# Editing an antibody Fv against potato multicystatin

The target is a cystatin domain of multicystatin, a cysteine protease inhibitor from potato (Solanum tuberosum). The site spans its N-terminal segment, helical stretches, and neighbouring strands and loops. All structures are models and all effects on binding are predictions drawn from them, with nothing measured.

Target sequence: KTGGIINVPNPNSPEFQDLARFAVQDYNNTQNAHLEFVENLNVKEQLVSGMMYYITLAATDAGNKKEYEAKIWVKEWEDFKKVIDFKLVGNDSAK

Starting Fv: VH: EVQLVESGPALVKPTQTLTLTCSFSGFSLSTVQILISWIRQPPGKALEWLALIEVGEGSNYITYSSSLKTRLTISKDTSKSQVVLTMTNMDPVDTATYYCARRVLIPLKSPVKLDLWGRGTLVTVSS VL: QPVLTQPPSASGTPGQRVTISCSGSSSNIGKYGVSWYQQVPGTAPKLLIYGNNKRPSGVPDRFSGSKSATSASLAISGLQSEDEADYYCAASDGDDELDVVFGGGTKLTVL

Folding the sequences together gives this model.
């Protein structure tokens, strides 16, 4: 049982920035990396049991700004969130 | 002006199938996720939730009241901005005012927020 | 027995504060919170409170809500004669957060 995937109107609200920082921190811990969150570029949501968020975000990797996609499962009533996927998508950094 | 309007028969005989239509207007389906619920209220009695359908693009999210799910079918026609509820094997105890209502999702939360209701349509089931 | 329990009636005089309770469980109010609806006789319900304590635009601030563990309360301060109506609480229930249950309703009389 899953809903449609829909854009949220305020991808850089404090709540979504915090969710993105959670995903970046999770990636850094599990991959022994040092990404620094910059901003969200887009957020999509999908009804599941709870909500699945698809965040396109910018973060710096050793000073180079790169684009990542994070997939985060949230069940607010359980205070539960889990990063399902985190991957490099694009690299706008150089010049 | 956002609105919901219920339509259907005022009178149904026992054992017949009830078909109700919720027509909605004033919001764009291409940019807003819309969830439509049906709720009924027997005369002088409490509200009872029946079903919900996601109307926007993408897969159909549908859920039914567990007590009535074998009798209910909900569907949509987004080109007509309509949701249709079908209820089989009607009985006099199903006499009620039937409402459609919009449910709004809040990001990172999904509270019950039925913020817009139709005026309702009375369906009488008589032998 | 309704899943959410409300007193069948409540009363007050103009200017008083009245509270209406809604008793649920860990599978509904405890898990998902509560919303409240006002229904003036002969009309459709109107959203009054959502997310336990939030008022939509157009609802006066004399209406307030609160939640404690598995119960909720609607408070109406400065009671007015037009507040005479039926009041319903609602919550999600069980494993599907989009399934909804309503309380049995409370008829508020303004004396």
């Amino acid at each position: 049982k899953t809903g449609g995937i829909i854009n949220v109107p305020n991808p850089n609200s404090p709540e979504f920035q915090d969710l993105a920082r959670f995903a970046v921190q999770d990636y850094n811990n599990t991959q022994n990396a040092h990404l620094e969150f910059v901003e969200n570029l887009n957020v999509k949501e999908q009804l599941v049991s709870g909500m699945m968020y698809y965040i396109t975000l910018a973060a710096t990797d050793a000073g180079n700004k790169k684009e990542y996609e994070a997939k985060i499962w949230v069940k607010e009533w359980e205070d539960f969130k889990k990063v399902i996927d985190f991957k490099l998508v694009g690299n706008d950094s150089a010049k | 002006e956002v609105q919901l309007v219920e339509s259907g028969p005022a009178l149904v005989k026992p054992t017949q199938t009830l078909t109700l239509t919720c027509s909605f207007s004033g919001f764009s389906l291409s940019t807003v996720q819309i969830l439509i619920s049906w709720i009924r209220q027997p005369p002088g009695k409490a509200l009872e939730w029946l079903a919900l359908i996601e109307v926007g693009e993408g897969s159909n999210y549908i859920t039914y009241s567990s007590s009535l799910k074998t009798r209910l079918t909900i569907s949509k026609d987004t080109s007509k901005s309509q949701v249709v509820l079908t209820m089989t094997n009607m009985d006099p105890v199903d006499t009620a005012t039937y409402y459609c209502a919009r449910r709004v999702l809040i990001p990172l939360k999904s509270p019950v927020k039925l913020d817009l209701w139709g005026r309702g349509t009375l369906v009488t089931v008589s032998s | 027995q309704p899943v959410l329990t409300q007193p069948p009636s409540a009363s007050g005089t103009p200017g008083q504060r009245v509270t209406i309770s809604c008793s649920g469980s860990s599978s509904n109010i405890g898990k998902y919170g509560v919303s409240w609806y006002q229904q003036v006789p002969g009309t459709a319900p109107k959203l009054l409170i959502y997310g336990n304590n939030k008022r939509p635009s157009g609802v006066p601030d004399r209406f307030s809500g609160s939640k404690s563990a598995t119960s909720a309360s609607l408070a109406i301060s400065g009671l007015q004669s037009e507040d005479e109506a039926d009041y319903y609480c609602a919550a999600s229930d069980g494993d599907d957060e989009l399934d909804v249950v309503f309380g049995g309703g409370t008829k508020l009389t303004v004396l």

Binder residues are marked VH or VL and numbered sequentially along each chain, not by an antibody scheme. Each variant is made from and compared with the reference, the best design so far.

## VH E54P

VH E54, in CDR-H2, lies against target G3 and hydrogen-bonds to the backbone of G4. Is proline predicted to weaken the interaction?

Yes, it weakens it, and the edit is dropped. The variant has no reliable placement. Proline cannot make that side-chain bond and may also distort the loop.

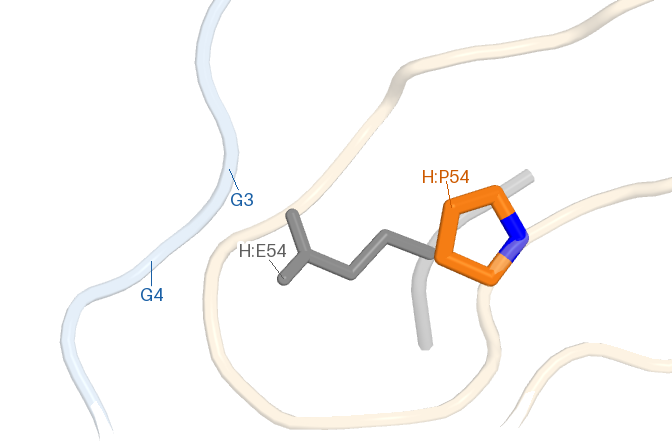
VH E54P beside target G3 and G4, with the old side chain gray, the new one orange and target residues blue. Throughout, dashed lines are the polar contacts of just the one model drawn; the discussion ignores those that don't recur across predictions.

## VL L98F

VL L98, in CDR-L3, touches target L47. Is phenylalanine deleterious to predicted binding?

No, it is highly advantageous, and this variant becomes the reference. F98 still meets L47, probably covering it more fully with its ring. Elsewhere, the VH I62 backbone gains a hydrogen bond to target K1, and VH P107 reaches target E15.

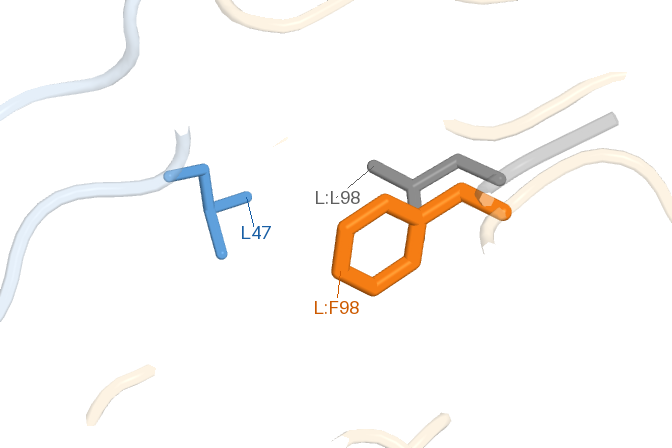
VL L98F with target L47.

## VH L108V + VL K31M

VH L108, in CDR-H3, contacts target E15, F16, L19 and Y53, and its backbone hydrogen-bonds to Y53. VL K31, in CDR-L1, rests on target W77. Does predicted binding go up, go down or stay flat?

Far down, so neither edit stays. The modelled complex is uncertain. Valine may be too short for its hydrophobic patch, and methionine removes a charge, but their effects cannot be separated.

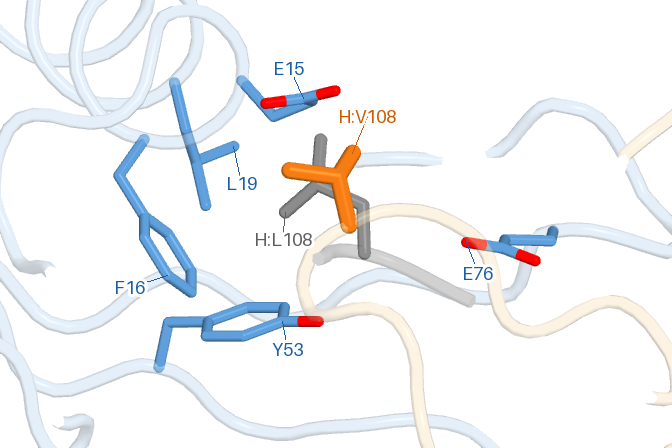
VH L108V with target E15, F16, L19, Y53 and E76.

## VH K109I

VH K109, in CDR-H3, lies against target E76. What does isoleucine do to predicted affinity?

It leaves it essentially unchanged, and the reference stands. I109 still touches E76, though VH Q33 loses target I6. The lysine's charge apparently adds little here.

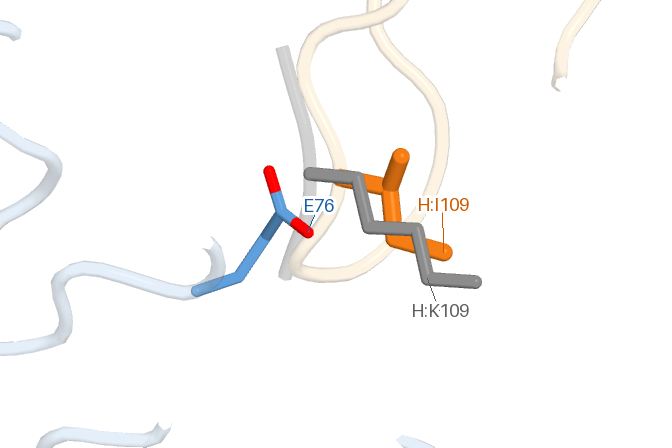
VH K109I with target E76.

## VH Q33H + VH N60S

VH Q33, in CDR-H1, contacts target I6, while VH N60, in CDR-H2, grazes target T2. Is the pair predicted to be a help, a hindrance or neither?

A help, and both edits enter the reference. H33 keeps I6 and adds contact and a hydrogen bond with target E45. S60 brushes T2 and G3, and VH Y61 gains target V48. The new bond is a plausible cause, but neither edit is tested alone.

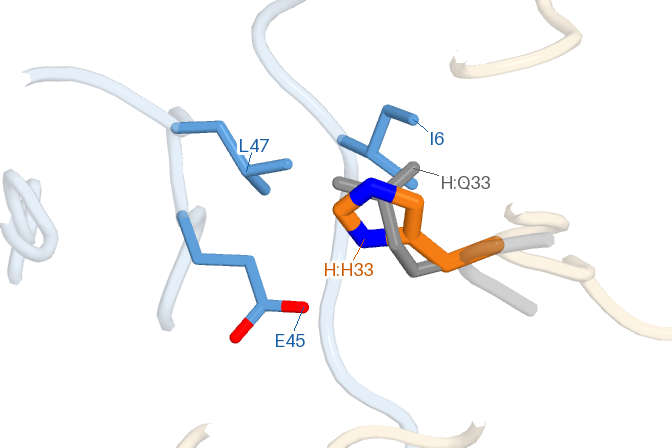
VH Q33H with target I6, E45 and L47.

## VL D96A

VL D96, in CDR-L3, forms a salt bridge with target K1. Does alanine weaken the modelled interaction?

Yes, so the aspartate stays. A96 has no lasting target contact, and VH Y61 loses target T2 and V48. The charge pair probably helps hold the target's N-terminus in place.

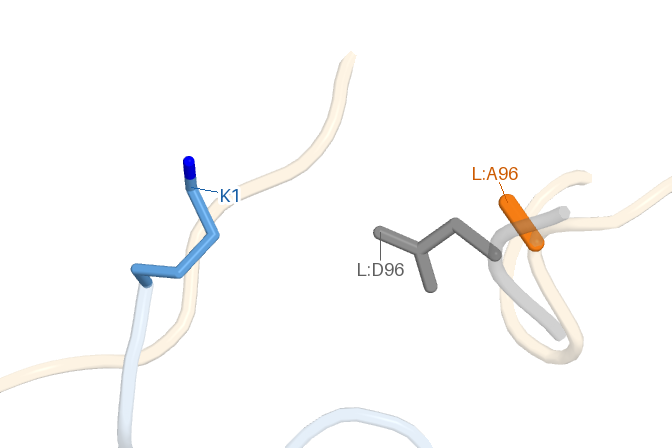
VL D96A with target K1.

## VL K31E

VL K31 leans on target W77. Is reversing its charge expected to be deleterious?

Yes, severely, and the reference is unchanged. No dependable binding arrangement emerges. W77 lies between target E76 and E78, an acidic setting that may favor lysine and repel glutamate.

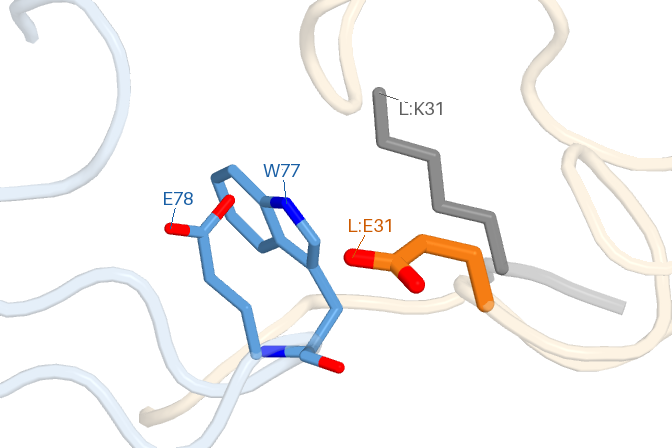
VL K31E, laid onto the reference pose, with target W77 and E78.

## VL E97W

VL E97, in CDR-L3, hydrogen-bonds to the backbone of target G50 and touches W77. Up, down or flat: where does tryptophan send predicted binding?

Sharply down, and it is discarded. W97 touches target L47, G50 and W77 but lacks the hydrogen bond. VH E54 and L105 gain L47, and VH S110 bonds to target E76, while VH T63 loses its bond to target K1 and VH P107 loses target E15. The added bulk seems to shift the interface without replacing the polar anchor.

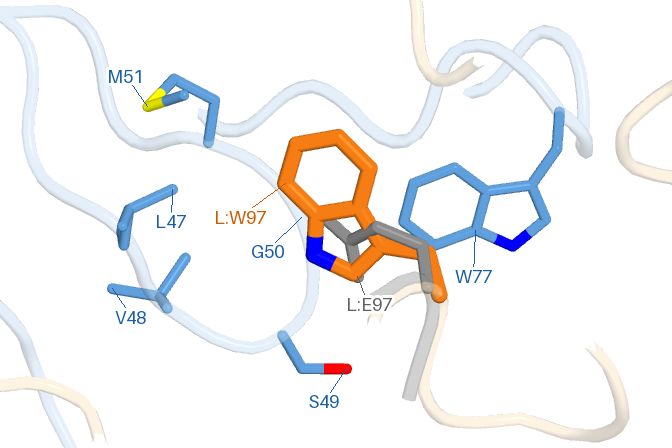
VL E97W with target L47, G50, W77 and nearby residues.

## VH Y61E

VH Y61, in CDR-H2, spans target K1, T2, L47 and V48. What is glutamate expected to do to affinity?

It lowers it greatly, so tyrosine remains. The binder's position becomes uncertain. A smaller, charged side chain probably makes a poor cover for hydrophobic L47 and V48.

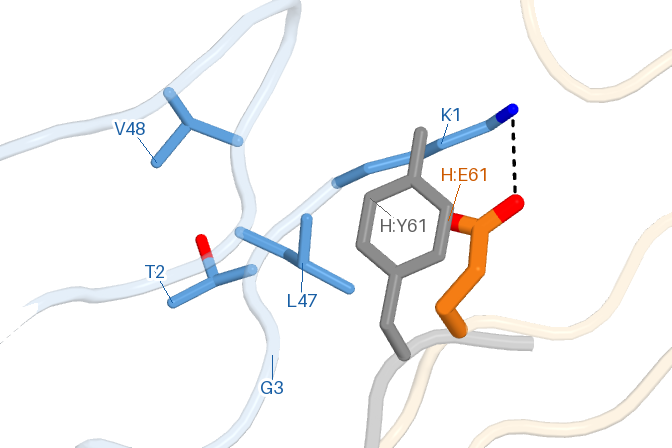
VH Y61E with target K1, T2, G3, L47 and V48.

## VH S59L + VL K31Y

VH S59, in CDR-H2, shares a backbone-to-backbone hydrogen bond with target G4, and VL K31 contacts target W77. What is the predicted verdict: help, hindrance or neither?

A major hindrance, and both edits are set aside. The model offers no trustworthy complex. Losing the lysine could suffice, given VL K31E, so the leucine's role is unresolved.

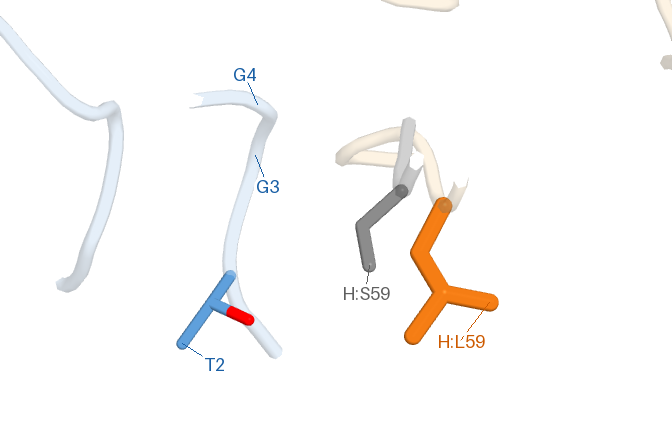
VH S59L, laid onto the reference pose, with target T2, G3 and G4.

## VL F98G

VL F98 sits against target L47. Is glycine predicted to weaken the interaction?

Yes, drastically, so phenylalanine is retained. The variant cannot be placed with confidence. Phenylalanine outdoes both leucine and glycine, suggesting that hydrophobic bulk against L47 matters.

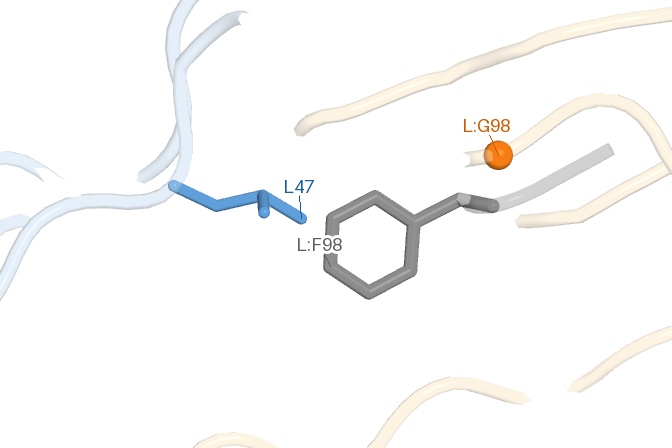
VL F98G with target L47.

## VH Y61L

VH Y61 covers target K1, T2, L47 and V48. Is leucine deleterious to modelled binding?

Yes, strongly, and the reference holds. L61 keeps only K1 and L47. VH H33 gains target M51 and VH L105 gains L47, but the H33 bond to target E45, the VH T63 bond to K1 and the VH P107 contact with target E15 disappear. Hydrophobicity alone seems insufficient without the ring's breadth.

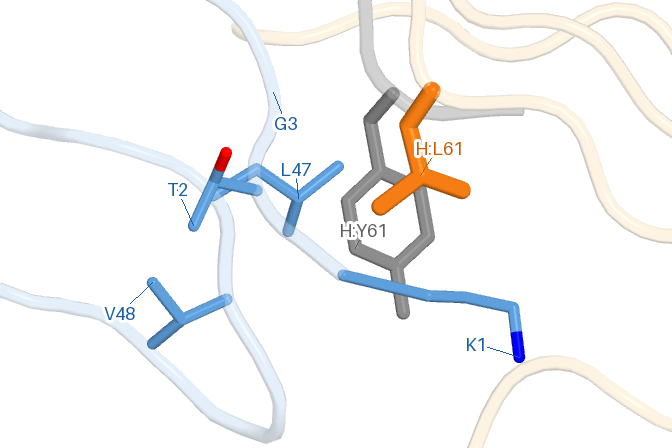
VH Y61L with target K1, T2, G3, L47 and V48.

## VL K31I

VL K31 lies along target W77. With isoleucine, is predicted binding up, down or flat?

Steeply down, so lysine stays. Again the model settles on no clear arrangement. Every variant replacing this lysine fares much worse, suggesting that its positive charge or flexible reach matters, though the W77 contact alone does not tell which.

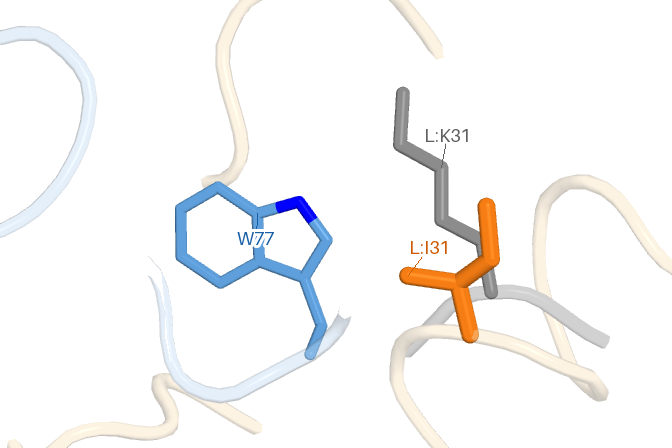
VL K31I, laid onto the reference pose, with target W77.

## VH S59I + VH Y61R

VH S59 pairs its backbone with that of target G4, and VH Y61 touches target K1, T2, L47 and V48. What do these edits do to computed affinity?

They lower it, and neither is kept. I59 preserves the backbone bond. R61 touches K1 and L47 and hydrogen-bonds to the V48 backbone, but loses T2, while VH T63 loses its bond to K1. Arginine may partly substitute for tyrosine, since the drop is milder than with glutamate or leucine, but the second edit clouds that comparison.

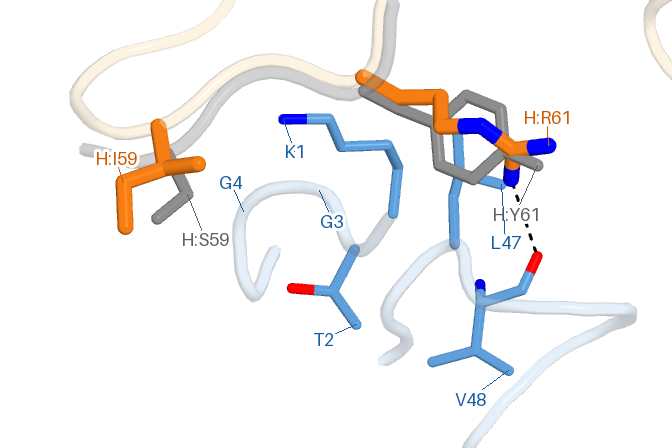
VH S59I + VH Y61R with target K1, T2, G3, G4, L47 and V48.

## VL Y32I

VL Y32, in CDR-L1, rests against target W77. Is isoleucine a help, a hindrance or neither for predicted binding?

A help, and this variant becomes the reference. I32 touches both target E76 and W77. VH S110 gains side-chain and backbone hydrogen bonds to E76, and VH S59 bonds to the target G3 backbone. The smaller side chain may let the surfaces sit closer.

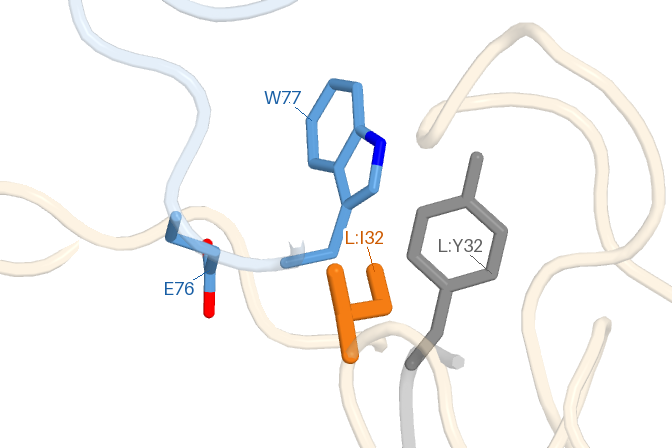
VL Y32I with target E76 and W77.

## The resulting design

The best design carries VH Q33H + VH N60S + VL Y32I + VL L98F. It is predicted to bind far better than the start, with a confidently modelled interface.

Final Fv: VH: EVQLVESGPALVKPTQTLTLTCSFSGFSLSTVHILISWIRQPPGKALEWLALIEVGEGSSYITYSSSLKTRLTISKDTSKSQVVLTMTNMDPVDTATYYCARRVLIPLKSPVKLDLWGRGTLVTVSS VL: QPVLTQPPSASGTPGQRVTISCSGSSSNIGKIGVSWYQQVPGTAPKLLIYGNNKRPSGVPDRFSGSKSATSASLAISGLQSEDEADYYCAASDGDDEFDVVFGGGTKLTVL

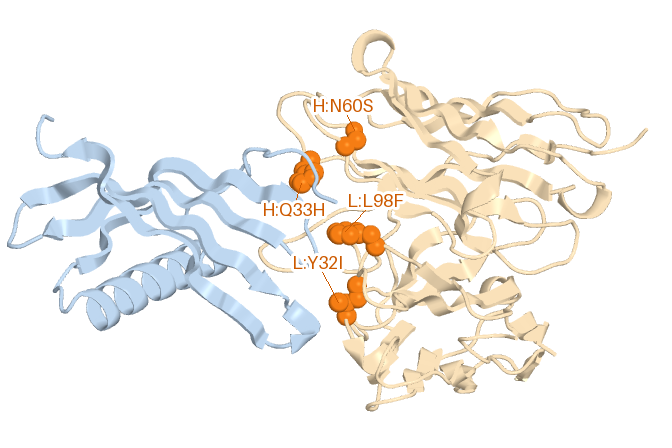
The whole final complex, with the target pale blue, the binder pale orange and side chains that differ from the start as orange spheres.

## What this target wants

The predictions favor broad aromatic side chains around target L47: phenylalanine at VL 98 and tyrosine at VH 61, which also reaches the target's N-terminus. That segment suits polar partners, with VL D96 pairing with target K1 and VH E54 bonding to the target G4 backbone.

Around target W77, they favor lysine at VL 31, compact isoleucine at VL 32 and glutamate at VL 97, which also bonds to the target G50 backbone. VH H33 by target E45 and VH L108 by target F16 and Y53 look useful, though the evidence comes from paired edits. VH 109 accepts lysine or isoleucine.

The models argue against replacing VL K31, shrinking either aromatic residue beside target L47, removing the VL D96 charge, or putting proline at VH 54 or tryptophan at VL 97.